# Redesigning a minibinder against ribosomal protein L7ae

The target was the 50S ribosomal protein L7ae from an Erysipelotrichaceae bacterium, or possibly one domain of it. Its binding site was a largely helical surface mixing charged, polar and aromatic side chains.

Target sequence: MNSSSLQFLGLVKKAGAVVYGDALMESIRNKKVYVVLLSDRASERTKKQIKDKCTFYQIRLFEDVPGEVFTDFSGKTVAAFGIDNQKMASKIVRDEKR

Starting binder, 92 residues: MLEEMRRRYRLFERVLAKGSAEAAAAAMRLVIQIFQEIQREGSAADVAAGQEIIRRGRANLDRHGVDPDKYFPSLPDDPEELERRVERAIAQ

Folding the sequences together gives this model.
């Protein structure tokens, strides 16, 4: 993920357009998140779980995102989060297209 | 790889029709596993076809009232063990 996108994720977090923790799995199932980001520091079991869920529910997943992005979610570090704002998610998808 | 995905999907349909929710979830995990290989190594056409297969699988589970999220967390990742569970369900 490029540095411009990483910087924009800071704005997404500040805007509160994020879903994480127990709510994340339900939001993936119900398609209430448009993109999921997965920490490069997540356990292999957690990575497998998130990958399988995003595959099954067809949610865009960015893997191997630098772990520092995943700090400061209510004072905690998370393994993954989703973006529940369509415009912000679309900008990341556009900027990360090859 | 797409032909293998279709083969696994047909097994999924068979166990779902027999009413074994756990075996249907196991069969769907096998479908997901091969699709993840297609996403990494396959052509754009194969990825598109596989996406449609996944969509059909979700719709079929919904039609049968099967919530795969009840079963996915407890299922093994090992495809051989998943296949063994599917085969048991087909047999009886």
């Amino acid at each position: 993920m490029n540095s411009s996108s990483l910087q924009f994720l800071g704005l997404v977090k500040k805007a509160g357009a994020v879903v994480y923790g127990d709510a994340l799995m339900e939001s993936i199932r119900n398609k209430k998140v448009y993109v999921v980001l997965l920490s490069d520091r997540a356990s292999e079991r957690t990575k497998k779980q998130i990958k399988d869920k995003c595959t099954f529910y067809q949610i865009r997943l960015f893997e191997d995102v630098p772990g520092e992005v995943f700090t400061d979610f209510s004072g905690k570090t998370v393994a993954a989060f989703g973006i529940d704002n369509q415009k912000m998610a679309s900008k990341i998808v556009r900027d990360e297209k090859r | 790889m797409l032909e293998e995905m279709r083969r696994r999907y047909r097994l999924f349909e068979r166990v779902l029709a027999k009413g074994s929710a756990e075996a249907a979830a196991a069969a769907m995990r096998l479908v997901i596993q091969i699709f993840q290989e297609i996403q990494r190594e396959g052509s754009a056409a194969d990825v598109a076809a596989g996406q449609e297969i996944i969509r059909r699988g979700r719709a079929n589970l919904d039609r049968h009232g099967v919530d795969p999220d009840k079963y996915f967390p407890s299922l093994p990742d090992d495809p051989e063990e998943l296949e063994r569970r599917v085969e048991r369900a087909i047999a009886q």

All structures and outcomes here were computed, with a model's assessment of each interface standing in for an assay. Each design was built from, and compared with, the current lead, initially the starting binder.

## Around the target's T55 and F56

The variant with Q36L and R58K was predicted to leave the binder far less able to bind the target. Originally, Q36 in binder helix 2 hydrogen-bonded to the target's D52 and T55. R58, in binder helix 3, lay against the target's F56 and Y57 and hydrogen-bonded to Q58 and the F56 backbone, despite the like-charged K31 nearby. Leucine cannot make side-chain hydrogen bonds, and lysine offers fewer than arginine. No reliable bound arrangement emerged, so neither change could be singled out.

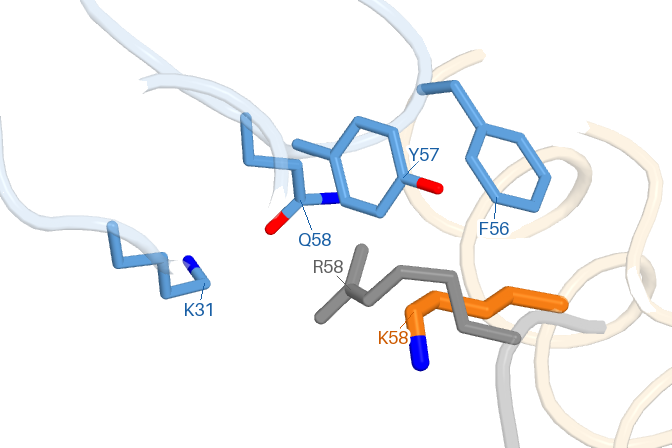
R58K is shown by the target's K31, F56, Y57 and Q58, with the old side chain gray, the new orange and target residues blue. These views use one predicted model apiece and draw its polar contacts as dashes; some don't hold up in repeat predictions, and the text doesn't count them.

With M28L, in binder helix 2, the modelled association deteriorated sharply. Both side chains rested on the target's F56, so the contacts did not explain the loss. Perhaps shorter, branched leucine fitted the ring less well than flexible methionine.

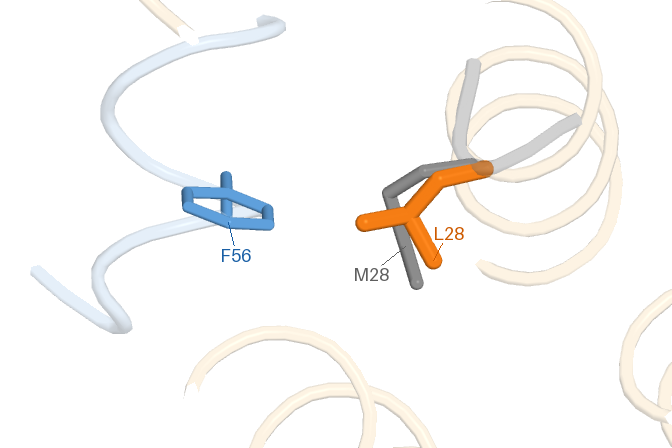
M28L is shown beside the target's F56.

The next change was D77Q, in a binder loop, and the predicted hold was neither tighter nor looser. Glutamine still touched the target's K48 and replaced a like-charge pairing with D52 by a hydrogen bond. That chemistry looked favorable but brought no clear gain, and the current lead stayed.

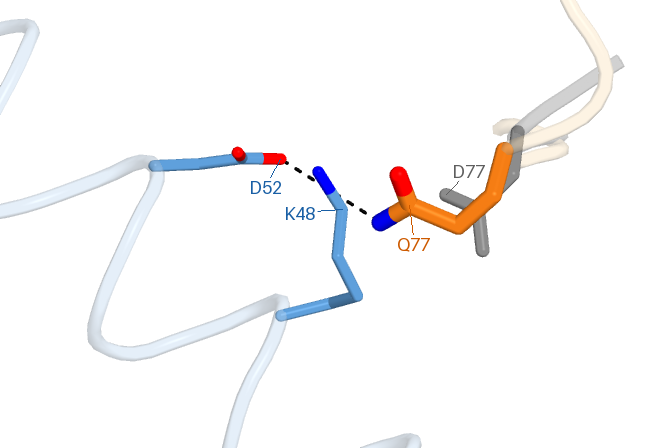
D77Q is shown with the target's K48 and D52.

The Q51L variant, altered in binder helix 3, was expected to bind less well. Leucine kept the backbone hydrogen bond to the target's Q58 and added packing against it. The contacts offered no reason for the decline, though a polar side chain may suit this spot better.

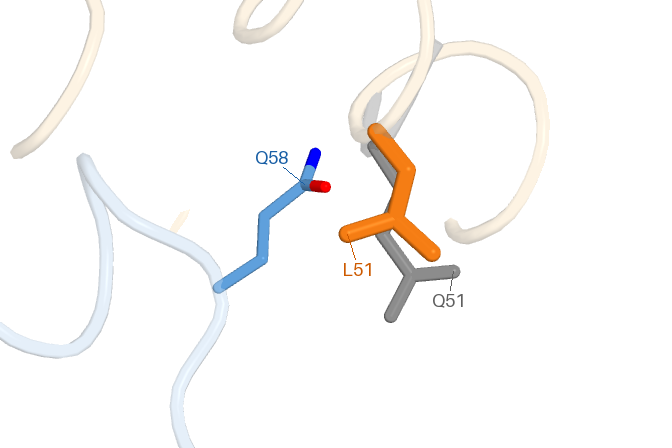
Q51L is shown next to the target's Q58.

With Q36M and R58I, the computed association became much weaker. Again the model could not place the binder with confidence. Neither hydrophobic replacement could supply the original side-chain hydrogen bonds around the target's D52, T55, F56 and Q58, a plausible cause that could not be divided between them.

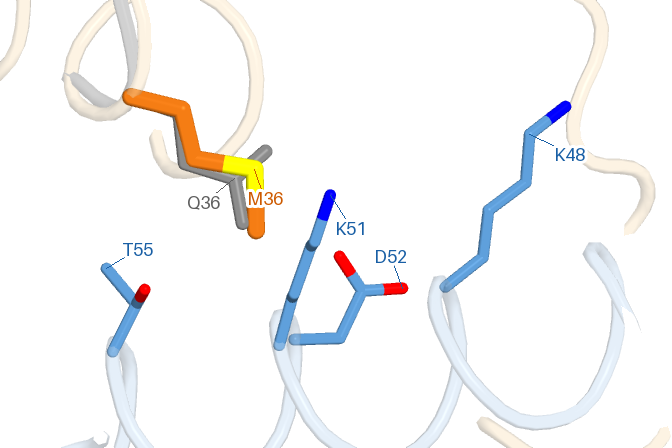
Q36M is shown among the target's K48, K51, D52 and T55.

Pairing M28Q with R58K gave a looser predicted hold. Binder Q28 still met the target's F56, while binder K58 touched F56 and Y57 without arginine's hydrogen bonds. Those missing bonds, or a polar amide against the ring, may have been costly. Since R58K allowed a bound arrangement here, Q36L probably contributed to the earlier collapse.

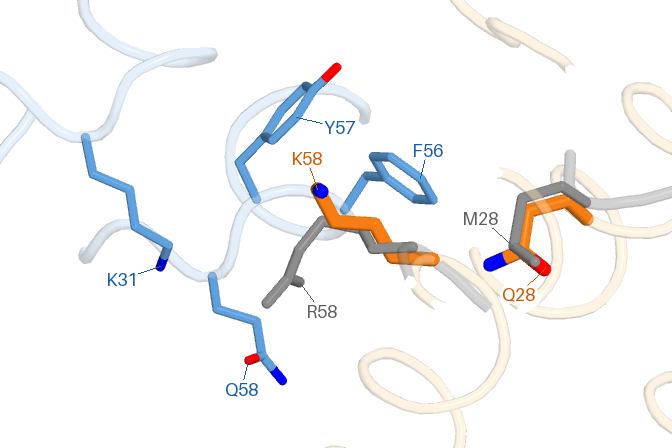
R58K and M28Q are shown with the target's K31, F56, Y57 and Q58.

## The outer contacts and binder helix 4

The variant carrying Q39E and D77N was predicted to bind about as well as the current lead. Binder position 39, in helix 2, only grazed the target's T55 in either form. Binder N77 stayed against the target's K48 while shedding the charge near D52. The salt bridge from binder R29 to target D52 also disappeared, with no net effect. Neither change was kept.

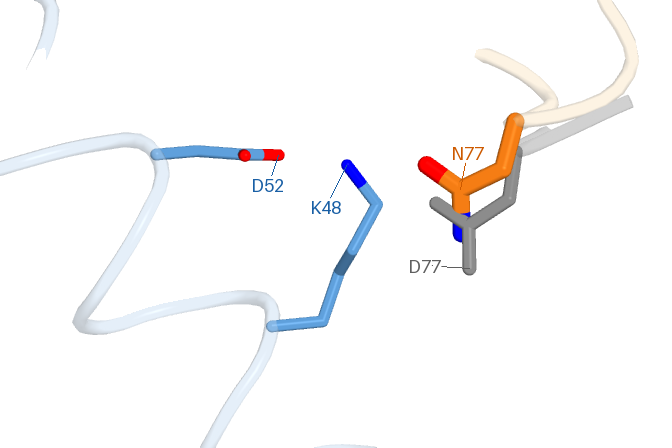
D77N is shown with the target's K48 and D52.

With P68M and E83L, the modelled association improved, and this design became the current lead. Methionine, in binder helix 4, packed on the target's F56 as proline had, while position 83, in helix 5, made no lasting contact before or after. Binder Q36 gained a hydrogen bond to the target's K51 backbone, binder D69 and F72 gained packing on target R29 and D52 respectively, and the binder D77–target D52 like-charge pairing vanished. A flexible methionine may have let helix 4 settle better, but neither change was tested alone.

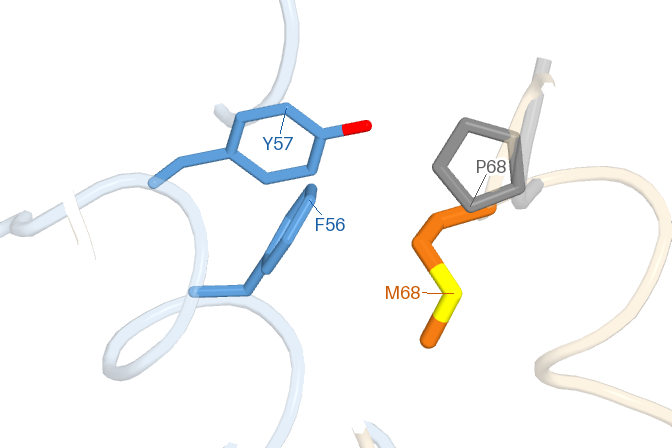
P68M is shown beside the target's F56 and Y57.

Next came L61S with M68F, and the predicted hold loosened. In binder helix 3, serine lost leucine's contact with the target's F56, although binder F68 still reached that ring. The newly gained contacts of binder Q36, D69 and F72 were lost too. A gap left by serine, or the bulk of phenylalanine, could have disturbed the fit.

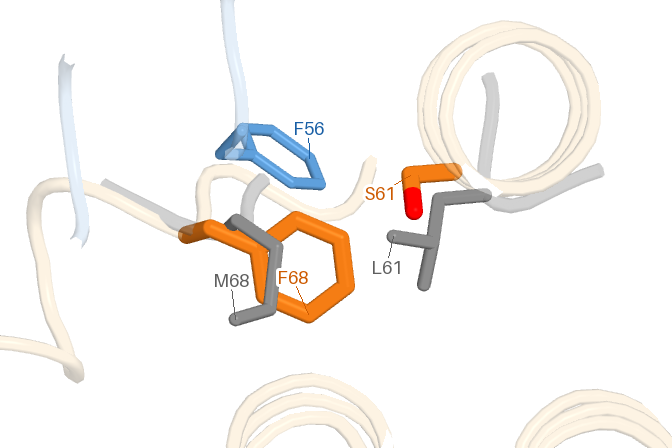
M68F and L61S are shown around the target's F56.

The D69L variant was expected to leave the binder just as able to bind. In helix 4, aspartate had formed salt bridges with the target's R29 and K53 and a hydrogen bond with Y57. Leucine instead packed against all three and the target's M25, while contacts shifted at binder F72 and D77. Nonpolar contact apparently offset the lost charge pairing, but the change was not adopted.

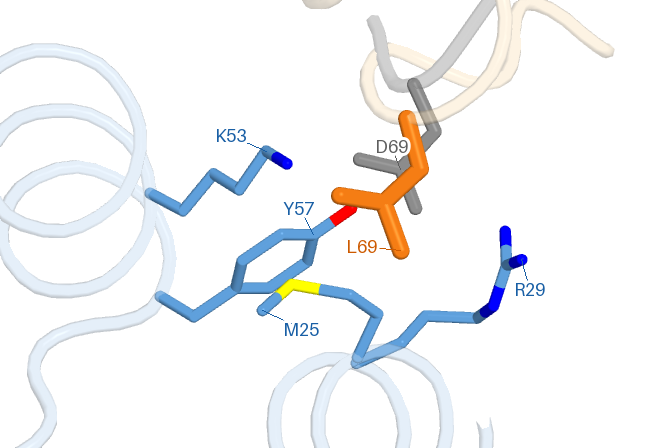
D69L is shown with the target's M25, R29, K53 and Y57.

## Binder helices 2 and 3 and their neighbors

With A27G, in binder helix 2, the computed association held level. Neither residue engaged the target consistently. Glycine tends to destabilize helices, but no penalty showed here, and the current lead was retained.

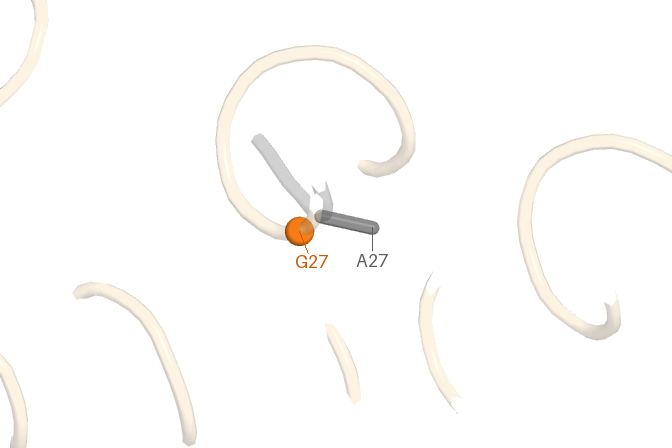
A27G is shown, with no target residue near enough to draw.

Combining Q51Y with D69S loosened the predicted hold. Binder Y51 packed on the target's Q58 but lost the backbone hydrogen bond. Binder S69 only brushed the target's R29, K53 and Y57, offering neither aspartate's charge nor leucine's bulk. Either loss might have mattered, despite a new backbone hydrogen bond between binder F72 and target Q49.

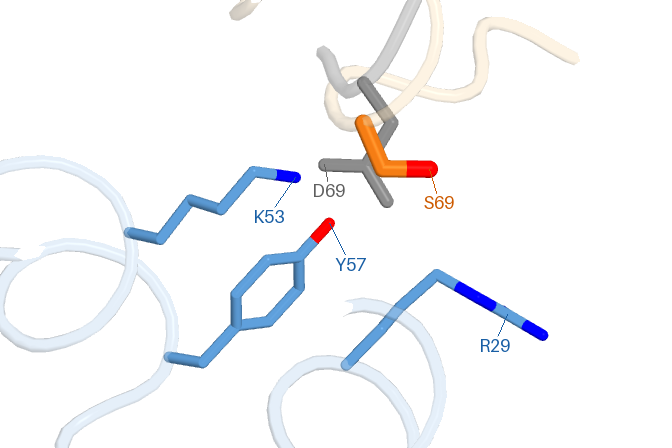
D69S is shown with the target's R29, K53 and Y57.

The R29M variant, altered in binder helix 2, was predicted to bind better and became the current lead. Methionine packed against the target's D52, where arginine had formed a salt bridge. Binder I32 lost contact with D52, and binder Q36 lost its bond to the target's K51 backbone, so the contacts did not readily explain the gain. Possibly, removing a positive charge helped on a surface rich in lysine and arginine.

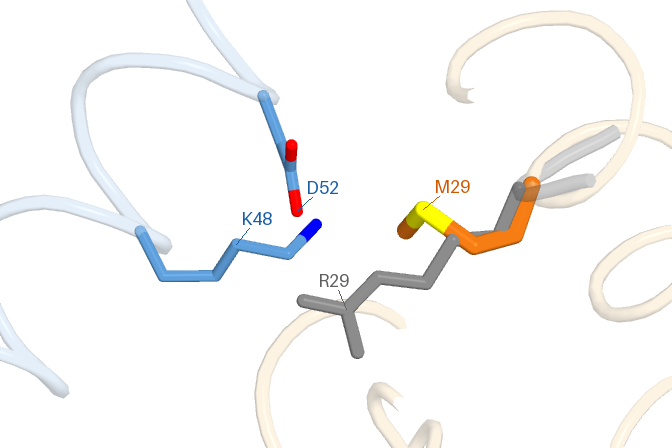
R29M is shown with the target's K48 and D52.

With D62E, in binder helix 3, the modelled association stayed much the same. The longer side chain kept the charge and still had no stable partner on the target. The change was set aside.

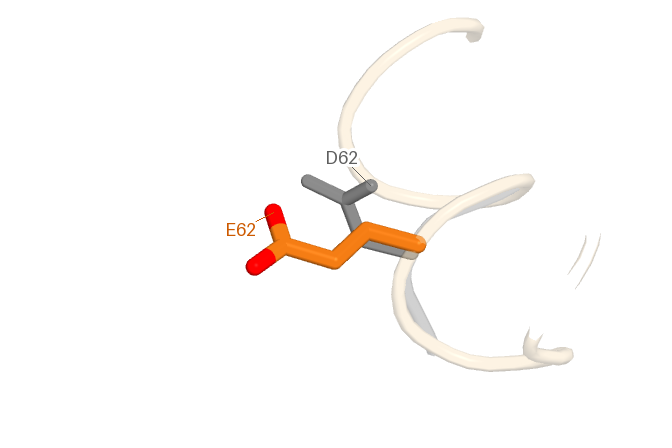
D62E is shown, with no target residue in drawing range.

The change V66I left the predicted hold neither tighter nor looser. This binder loop position had no persistent target contact with either hydrophobic residue, and valine stayed.

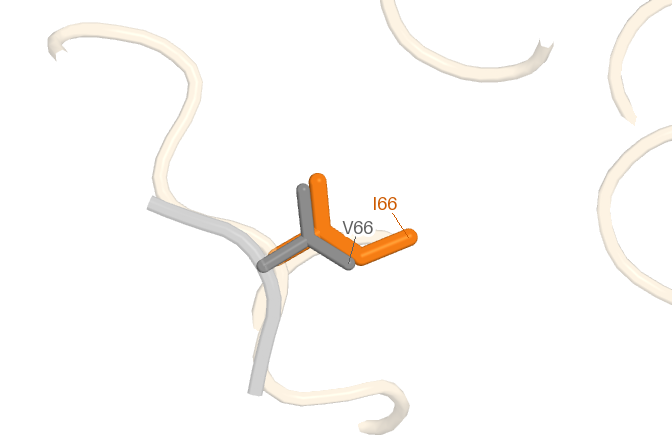
V66I is shown, with no target residue close by.

The variant with Q51L and R55V, both in binder helix 3, was expected to be less able to bind. This time L51 packed on the target's Q58 without the backbone hydrogen bond, and binder I54 lost touch with Q58. Binder position 55 skimmed that residue before and after. Q51L had already been unfavorable alone, so it may have accounted for the decline.

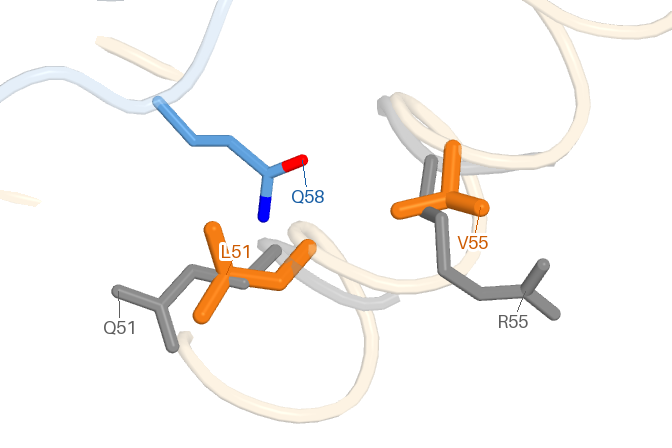
Q51L and R55V are shown near the target's Q58.

With E37A, in binder helix 2, the computed association was essentially unchanged. Neither side chain made sustained target contact, which probably explained why the charge was dispensable. The current lead stood.

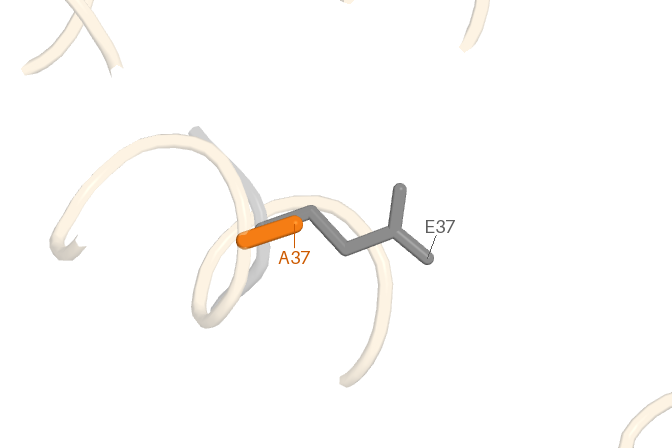
E37A is shown, with no target residue near enough to include.

The change D77E also left the predicted hold about the same. In the binder loop, glutamate leaned on the target's K48 just as aspartate had, so its extra length brought no evident benefit, and it was not kept.

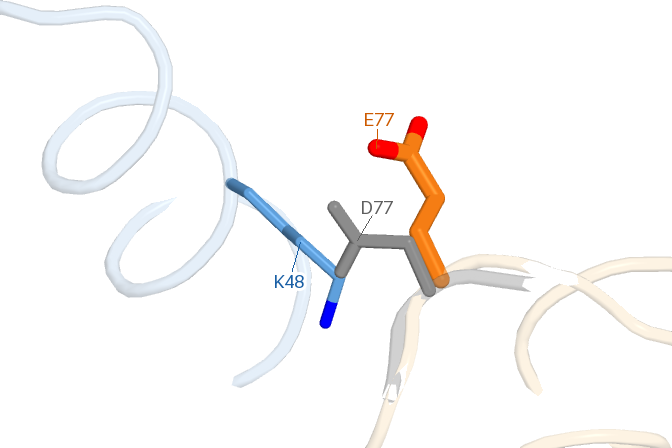
D77E is shown beside the target's K48.

## What this target wants from a binder

The best design carried R29M, P68M and E83L. It had a confidently modelled interface and was predicted to bind better than the starting binder.

Final sequence: MLEEMRRRYRLFERVLAKGSAEAAAAAMMLVIQIFQEIQREGSAADVAAGQEIIRRGRANLDRHGVDMDKYFPSLPDDPEELLRRVERAIAQ

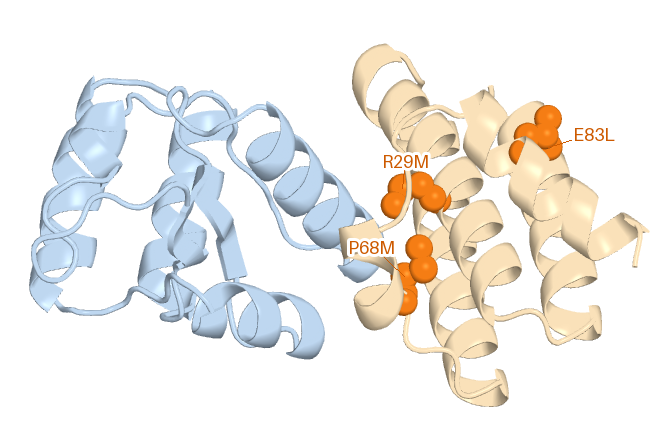
The final complex is shown with the target pale blue, the binder pale orange and the changed side chains as orange spheres.

The predictions favored surrounding the target's F56 with hydrophobic side chains: binder M28, I32, I54, L61, M68 and F72. Shape seemed to matter, since even leucine at 28 was strongly disfavored. Methionine was preferred to arginine at binder position 29, while the benefit of M68 could not be separated from that of L83.

Around that core, the predictions favored keeping polar partners: binder Q36 for the target's D52 and T55, binder R58 for the target's F56 backbone and Q58, and binder Q51 beside target Q58. Binder position 69 accepted either an acid or leucine against the target's R29, K53 and Y57, and position 77 tolerated every acid or amide tried.

The changes to avoid, by these predictions, were replacing binder Q36 and R58 together and putting leucine at 28 or 51. Serine at 61 or 69, and tyrosine at 51, also warranted caution, though each was tried only alongside another change.